A nanobody against a methylated-DNA-[protein]-cysteine S-methyltransferase domain

A tryptophan, set in a helical stretch just past a loop rich in charged side chains, is the most distinctive residue of the surface considered here. It belongs to the target, a methylated-DNA-[protein]-cysteine S-methyltransferase DNA binding domain-containing protein from Actinomycetota, and the sequence may cover only one domain. The binder is a nanobody (VHH) of 125 residues. All structures and effects on binding come from a prediction model, so they are plausible estimates and not measurements.

Target sequence: MKRAPTSSVGLAVRAGRRTGPTPYARAVLDVVDRIPPGRVLTYGDVAELMGRGSPRTVGAVLSEHGREVPWQRVVQASGRPAEPYLREALVLLVEEGCPVQGERVDLAAARWDGQDSTGGR

Starting nanobody: EVQLVESGGGLVQPGGSLRLSCAASGFTVSAYPMAWFRQAPGKEREGVSGIFIAVDRTYYADSVKGRFTISSDNAKNTVYLQMNSLRPEDTAVYYCARKKYGFGDDLDENYYHYWGKGTLVTVSS

This is the structural model for those sequences.
Amino acid sequence: MKRAPTSSVGLAVRAGRRTGPTPYARAVLDVVDRIPPGRVLTYGDVAELMGRGSPRTVGAVLSEHGREVPWQRVVQASGRPAEPYLREALVLLVEEGCPVQGERVDLAAARWDGQDSTGGR
Amino acid sequence: EVQLVESGGGLVQPGGSLRLSCAASGFTVSAYPMAWFRQAPGKEREGVSGIFIAVDRTYYADSVKGRFTISSDNAKNTVYLQMNSLRPEDTAVYYCARKKYGFGDDLDENYYHYWGKGTLVTVSS
Repeated sequence: MKRAPTSSVGLAVRAGRRTGPTPYARAVLDVVDRIPPGRVLTYGDVAELMGRGSPRTVGAVLSEHGREVPWQRVVQASGRPAEPYLREALVLLVEEGCPVQGERVDLAAARWDGQDSTGGR
Repeated sequence: EVQLVESGGGLVQPGGSLRLSCAASGFTVSAYPMAWFRQAPGKEREGVSGIFIAVDRTYYADSVKGRFTISSDNAKNTVYLQMNSLRPEDTAVYYCARKKYGFGDDLDENYYHYWGKGTLVTVSS
């Protein structure tokens, strides 16, 4: 089911310049939306899984378009969530059952392998 | 099965007080940003106050600062809005809402995904 908003420009203006994501941004959001609760990827992992982009461009997409996806499941290479939402991200991650130690996700325990449920994982 | 049930609305005279309650189920209120919004007849819905308990963060629209206080009782999984010094322009249906992922502006309704049915507050002499 798809809406074709003839007044999307007006809505985008009212919503503070919220325009639809570019094809690249959509791809980033789709990867992030697939990360299971309790699992994470790094910004670099997202780019690697897509086969294009960089940690910086993934971060930019999430900063602009992240409200509808589990943005907290994307962390820095160290396992720390990015500022300015580090505390918020940690709360959500702990609620989802993600192994957290201090201000870092335990990447060894929590890193997602990029596989959707394929019949037995 | 996130559910938000507002209560405490009613008729009150100008200068009076009311306390609204939002009883939540299906999630822990302290773990997610929550907010009160209101919609007067014929007007757009607007943010009133927000809270993210786990990080001790609260927000207020300028129009209610000093008069309204948002708070919570985590044991009852309930968020409150204490409304003092009420004015006729506070008349509205008040909605409790929760963000899905906590991202974005605390008083922008576009960041809130779960909504109660609302409770009516009427301020009238």

Residues are numbered sequentially along each chain, not by an antibody scheme. Every swap is in the binder, and each candidate is compared with the baseline, the best design up to that point.

1. Thr28Glu adds an acid to CDR1, and Tyr101Phe removes a hydroxyl from CDR3. The starting design has no reliable pose, so neither old residue has a known partner. Predicted binding is reduced, and the start remains the baseline. The candidate has no reliable pose either, leaving no contacts to explain the loss.

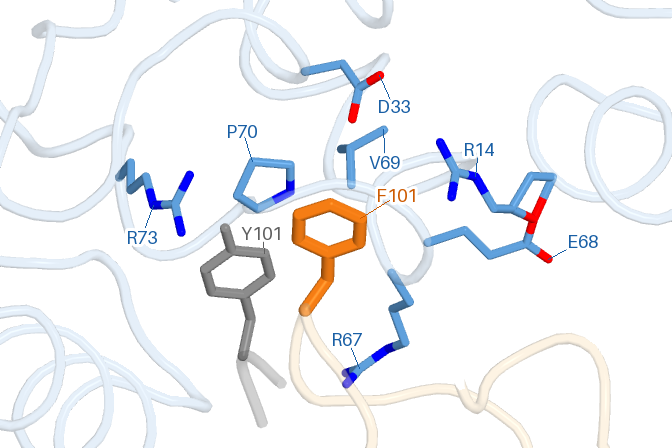
Tyr101Phe near target Arg67, Glu68, Val69 and Pro70, with the old side chain gray, the new one orange and target residues blue. Here and below, any dashes link polar atoms that lie close in one sampled model; the text goes by what most predictions agree on, which may be fewer bonds.

2. Thr28Ser trims a methyl group in CDR1, while Ala54Phe puts an aromatic ring in CDR2, both at positions without established contacts. The pair is predicted to diminish binding and is dropped. The model still cannot place the binder with confidence, so the cause is unknown.

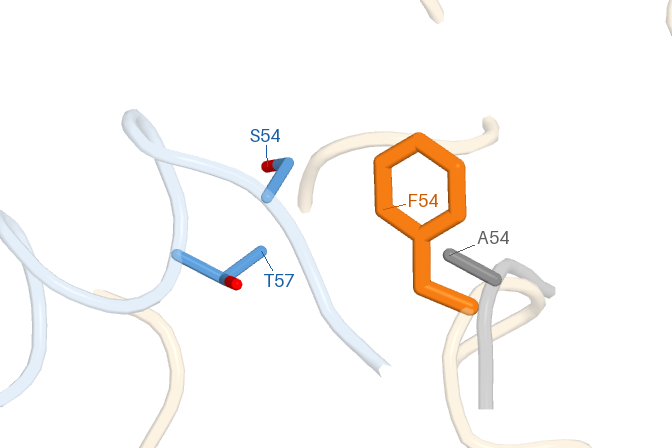
Ala54Phe near target Ser54 and Thr57, with the old binder laid onto the new pose.

3. Phe52Pro in CDR2 and Tyr101Arg in CDR3 replace two aromatic residues whose partners are undefined. Predicted binding is reduced, and neither swap is kept. Proline restricts the backbone and arginine adds charge, but without a dependable pose neither effect can be blamed.

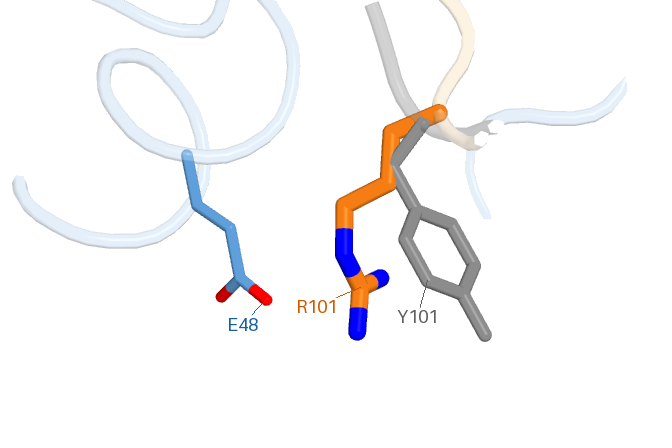
Tyr101Arg near target Glu48, with the old binder superimposed on the new pose.

4. Thr28Asn in CDR1 and Val55Glu in CDR2 exchange two branched side chains, again without known contacts, for more polar ones. The candidate is predicted to bind less well and is set aside. Its placement remains too uncertain to suggest why.

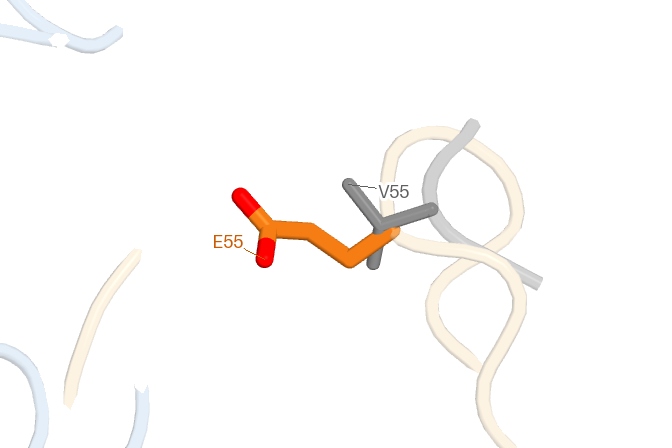
Val55Glu, with the old binder laid onto the new pose and no target residue close enough to draw.

5. Phe52Arg brings a positive charge to CDR2, and Gly102Tyr puts a ring at a flexible point in CDR3. Neither old residue has an assigned partner. Predicted binding is reduced, so the baseline stands. No trustworthy interface emerges to account for the result.

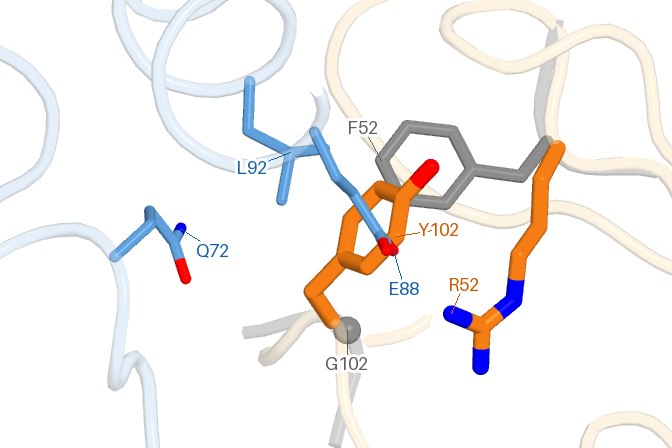
Gly102Tyr and Phe52Arg near target Gln72, Glu88 and Leu92, with the old binder overlaid on the new pose.

6. Tyr101Arg returns, this time with Phe103Tyr, at two CDR3 positions whose contacts are unresolved. These swaps are predicted to diminish binding and are discarded. The pose is still uncertain, and their separate effects cannot be told apart.

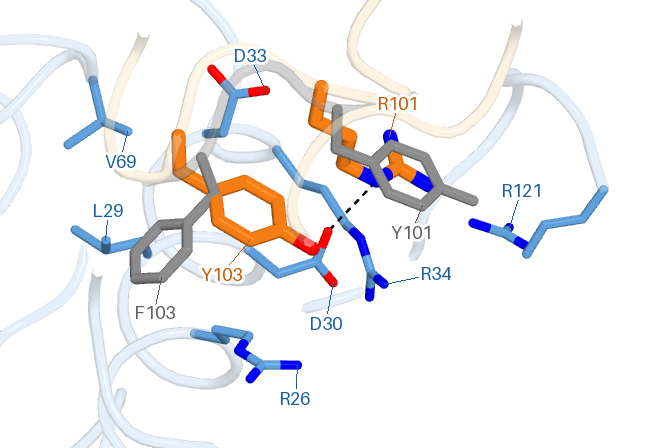
Tyr101Arg and Phe103Tyr near target Arg26, Asp30, Asp33 and Val69, with the old binder laid onto the new pose.

7. Tyr32Arg in CDR1 and Asp108Tyr in CDR3 add a positive charge and remove a negative one, at positions with no known partners. Predicted binding is improved, and both swaps enter the baseline. The binder now has a credible pose, in which its Arg32 lies against target Leu92 and forms a salt bridge with Glu95. Binder Tyr108 makes no consistent contact. Arginine suits a hydrophobic residue beside an acid, since its long stem can pack while its tip pairs with the charge. That may help fix the pose, though neither swap is tested alone.

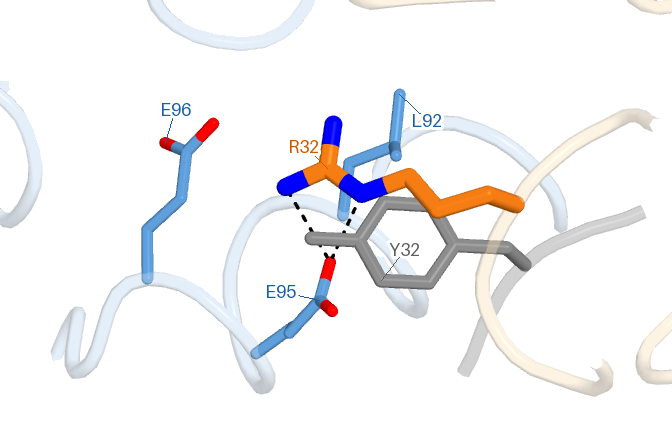
Tyr32Arg beside target Leu92, Glu95 and Glu96.

8. Tyr59Ile replaces a CDR2 ring that rests on target Pro5, and Tyr101Lys replaces a CDR3 ring lying against target Val69 and Pro70. The modelled interface deteriorates, and the baseline keeps both tyrosines. The candidate no longer has a reliable pose. Aromatic rings stack well on proline, so losing either contact could be responsible.

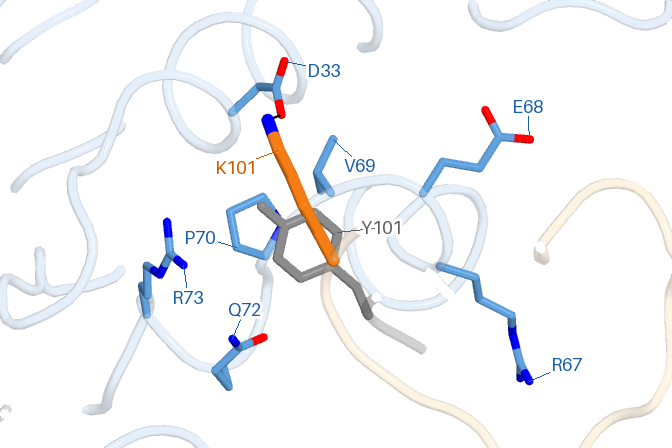
Tyr101Lys among target Arg67, Glu68, Val69, Pro70 and Arg73.

9. Lys99Glu and Phe103Pro both alter CDR3. Binder Lys99 has no steady partner, while Phe103 sits against target Arg67, Trp71 and Tyr85. Predicted binding is greatly improved, and the pair is carried forward. In a shifted pose, binder Glu99 forms a salt bridge with target Arg67, and Pro103 keeps the phenylalanine's partners while also reaching Glu88. Binder Tyr101 gains a backbone hydrogen bond to target Trp71. Binder Asp106 gives up its bridge to Arg67, and Tyr111 its packing on Glu68. A compact proline may seat the loop better against the target's aromatic rings, and an acid suits the nearby arginine, but the credit cannot be divided.

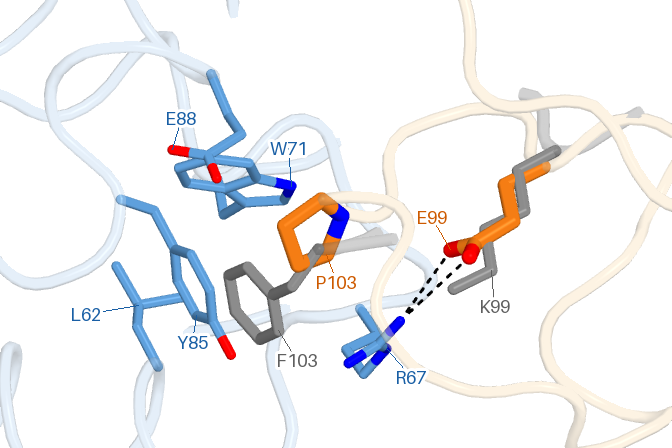
Phe103Pro and Lys99Glu with target Arg67, Trp71, Tyr85 and Glu88.

10. Ala31Val enlarges a CDR1 residue touching target Glu95, and Arg57Glu reverses a CDR2 charge that pairs with target Glu88. Predicted binding is essentially unchanged, and the baseline stays. Binder Val31 reaches target Val91 as well as Glu95, while Glu57 pairs with Arg87. The pose moves, and binder Arg32 stops packing on Glu95. With a base and an acid side by side, the target offers a partner for either charge at binder position 57, so one bridge may simply replace another.

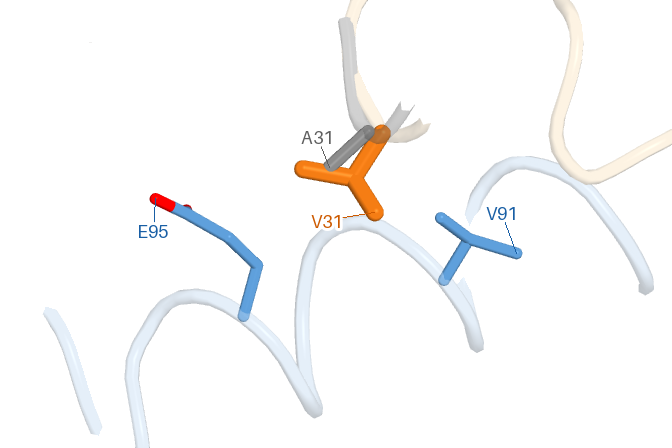
Ala31Val beside target Val91 and Glu95, with the old binder superimposed on the new pose.

11. Arg32Lys changes the CDR1 base that lies on target Leu92 and Glu95 and forms a bridge to the latter. Phe52Tyr adds a hydroxyl to the CDR2 ring covering target Glu88 and Val91. Predicted binding stays about the same, and neither swap is adopted. Although the pose shifts, binder Lys32 retains the bridge and the Leu92 contact, losing only the packing on Glu95, and Tyr52 touches the same residues as before. Both swaps preserve the essential chemistry, which probably explains the tolerance.

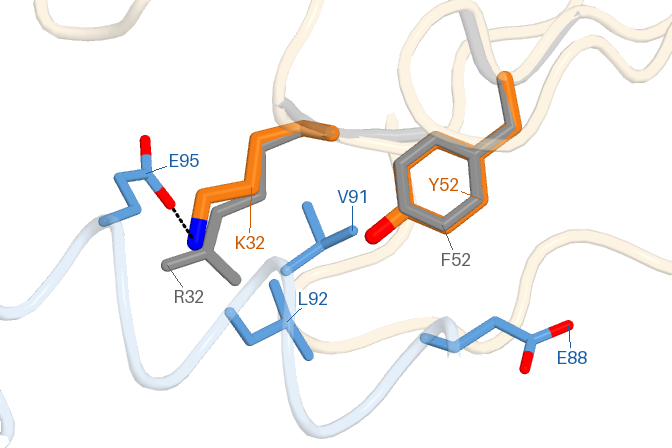
Arg32Lys and Phe52Tyr near target Glu88, Val91, Leu92 and Glu95, with the old binder laid onto the new pose.

12. Tyr101Gln and Asp105Trp change two CDR3 residues. Binder Tyr101 lies along target Glu68, Val69 and Pro70 and makes a backbone hydrogen bond to Trp71. Binder Asp105 forms a salt bridge with target Arg67, and both packs against and hydrogen bonds to Tyr85. The modelled interface deteriorates sharply, and the candidate is rejected. Gln101 keeps the tyrosine's contacts, but Trp105 retains only the packing on Tyr85. As the pose shifts, binder Gly102 gains a backbone hydrogen bond with Arg67, while Arg32 loses its packing on Glu95 and Pro103 leaves Glu88. The aspartate's lost polar bonds are the likelier cause, although the glutamine may contribute.

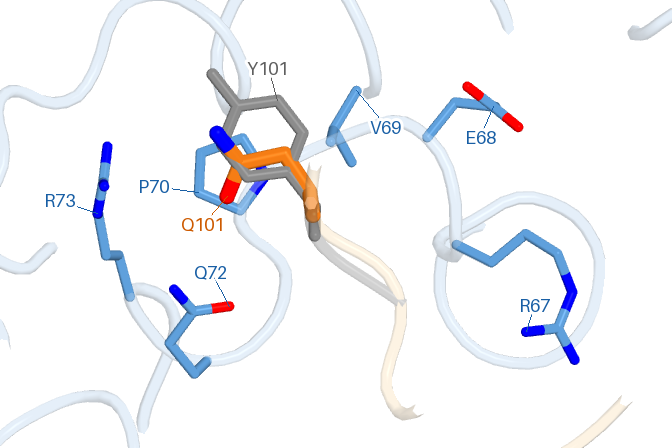
Tyr101Gln along target Arg67, Glu68, Val69 and Pro70, with the old binder overlaid on the new pose.

13. Pro103Leu replaces the CDR3 residue nestled among target Arg67, Trp71, Tyr85 and Glu88, and Gly104Ser alters its neighbor, which only grazes Arg67. Predicted binding is greatly reduced, so proline and glycine stay. Binder Leu103 touches just Trp71 and Tyr85, Ser104 still only brushes Arg67, and the displaced binder loses the packing of Asp105 on Tyr85. Proline followed by glycine favors tight turns, so the loop's shape may matter more here than hydrophobic bulk. Either swap could disturb it.

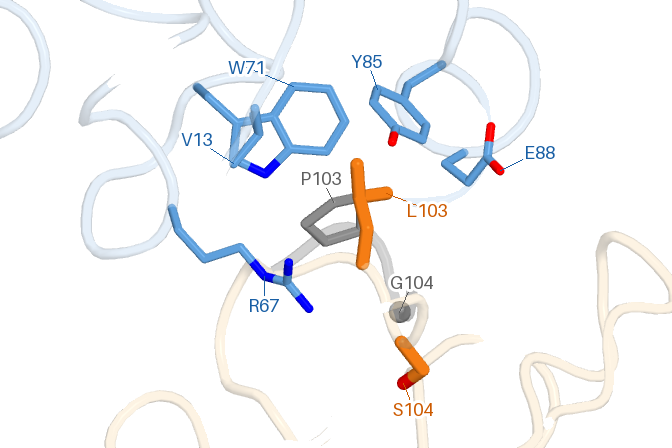
Pro103Leu and Gly104Ser near target Arg67, Trp71, Tyr85 and Glu88, with the old binder laid onto the new pose.

14. Arg57Glu is tried again, now with His113Asp in CDR3. Binder Arg57 pairs with target Glu88, and His113 makes only glancing contact with Glu68. The modelled interface improves, and this candidate becomes the baseline. Glu57 forms a salt bridge with target Arg87, while Asp113 has no steady partner. The pose shifts so that binder Phe52 reaches target Leu92, and binder Asp106 pairs with Arg17 and packs on Arg67. Binder Arg32 leaves Leu92, and Glu99 loses its bridge to Arg67. Extra negative charge may suit this arginine-rich surface. However, Arg57Glu gave no net gain alongside Ala31Val, so the benefit cannot be assigned to it alone.

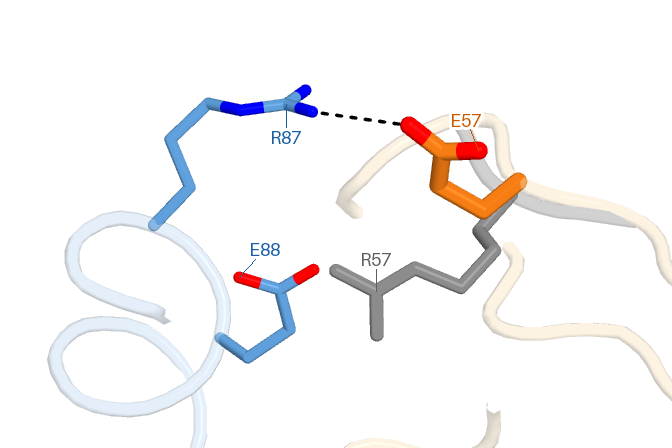
Arg57Glu beside target Arg87 and Glu88, with the old binder superimposed on the new pose.

15. Ala54Val enlarges a CDR2 residue resting on target Val91. Tyr111His shrinks a CDR3 ring that hydrogen bonds to target Arg17 and packs against Arg17, Arg67 and Glu68. Together they are predicted to diminish binding severely, and both are dropped. The model can no longer place the binder reliably. Valine may crowd Val91, or histidine may fail to span the tyrosine's partners, but no contacts remain to decide between these explanations.

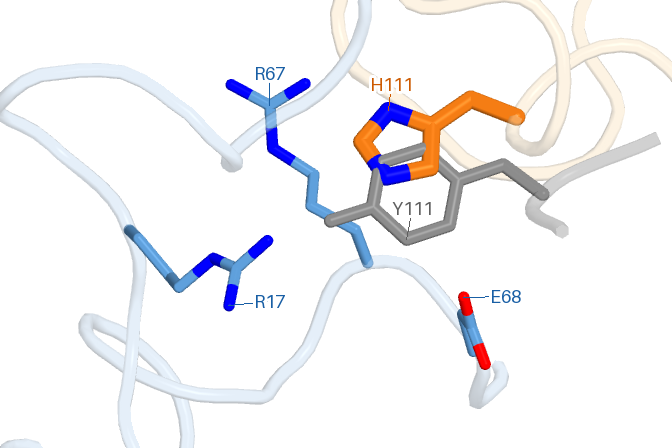
Tyr111His near target Arg17, Arg67 and Glu68.

16. Phe52Lys replaces the CDR2 ring lying across target Glu88, Val91 and Leu92. Asp105Glu lengthens the CDR3 acid that pairs with target Arg67, hydrogen bonds to Tyr85 and the Ala4 backbone, and packs on Tyr85. Predicted binding is reduced, and the baseline holds. Binder Lys52 forms a bridge with Glu88 but leaves Val91 and Leu92. Glu105 keeps only the Tyr85 hydrogen bond, pairs with target Arg3 instead of Arg67, and approaches the like charge of Glu88. In the shifted pose, binder Val55 and Glu57 lose their bonds to Arg87, Val55 stops packing on Glu88, and Glu57 moves near that acid. Binder Glu99 and the Gly104 backbone pick up Arg67, but these gains apparently cannot offset the lost packing and added repulsion.

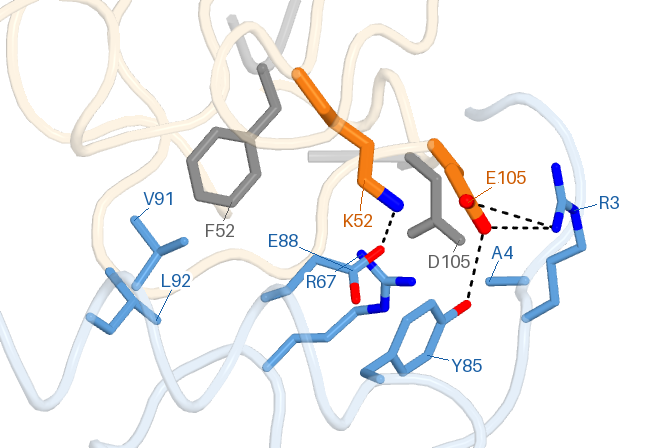
Asp105Glu and Phe52Lys among target Arg3, Ala4, Arg67, Tyr85, Glu88, Val91 and Leu92.

17. Leu107Lys and Tyr108His alter adjacent CDR3 residues. The leucine touches target Val9, and the tyrosine rests against target Arg14 and Arg17. The modelled interface deteriorates markedly, and neither swap is kept. Neither new side chain holds a steady contact. The pose also shifts at CDR2, where binder Phe52 leaves Leu92, Val55 and Glu57 lose their bonds to Arg87, and Glu57 nears Glu88. Binder Glu99 does regain its bridge to Arg67. Lysine is a poor match for a valine flanked by arginines, and histidine offers less surface than tyrosine, so both may loosen this edge of the interface.

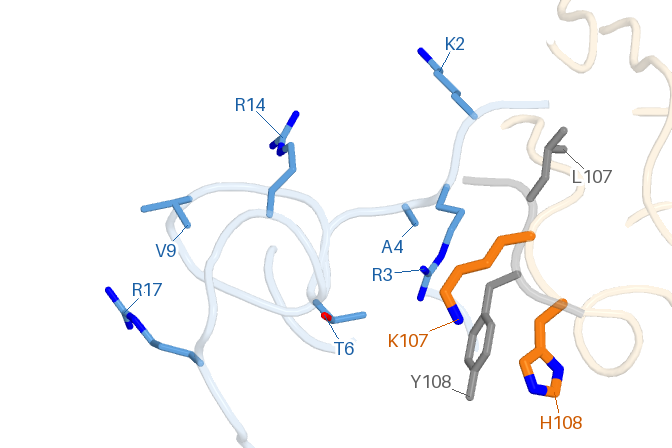
Tyr108His and Leu107Lys near target Val9, Arg14 and Arg17.

The best design overall is candidate 14, which carries Tyr32Arg, Arg57Glu, Lys99Glu, Phe103Pro, Asp108Tyr and His113Asp. Its predicted binding is greatly improved over the start, and its interface is modelled with confidence.

Final nanobody: EVQLVESGGGLVQPGGSLRLSCAASGFTVSARPMAWFRQAPGKEREGVSGIFIAVDETYYADSVKGRFTISSDNAKNTVYLQMNSLRPEDTAVYYCAREKYGPGDDLYENYYDYWGKGTLVTVSS

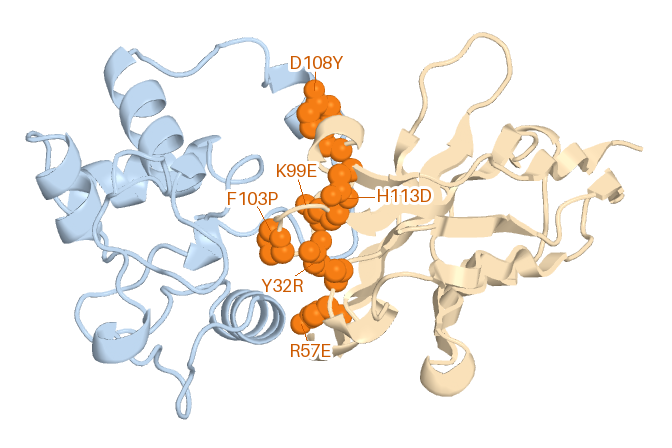
The final complex, with the target pale blue, the binder pale orange and side chains that differ from the start shown as orange spheres.

The predictions favor a CDR3 fitted around target Arg67, Trp71 and Tyr85. In the binder, that means a compact proline at 103 followed by glycine, a short acid at 105 to engage Arg67 and Tyr85, and tyrosine at 101 along target Glu68 to Pro70. Toward the target's N-terminus, Val9, Arg14 and Arg17 are met by a hydrophobic side chain at binder position 107, an acid at 106 and tyrosines at 108 and 111.

On the helix bearing target Arg87, Glu88, Val91 and Leu92, the models favor an aromatic ring at binder position 52, alanine at 54, valine at 55 and an acid at 57 facing Arg87. Binder Arg32 and Glu99 arrive with predicted gains but are not among the final contacts, so their lasting roles are uncertain.

The changes to avoid, according to the predictions, are larger side chains at binder positions 103 to 105, lysine in place of the packing residues at 52, 101 or 107, histidine for the tyrosines at 108 or 111, and acids pushed toward target Glu88. Because every swap comes paired with another, these preferences are inferences from combined effects.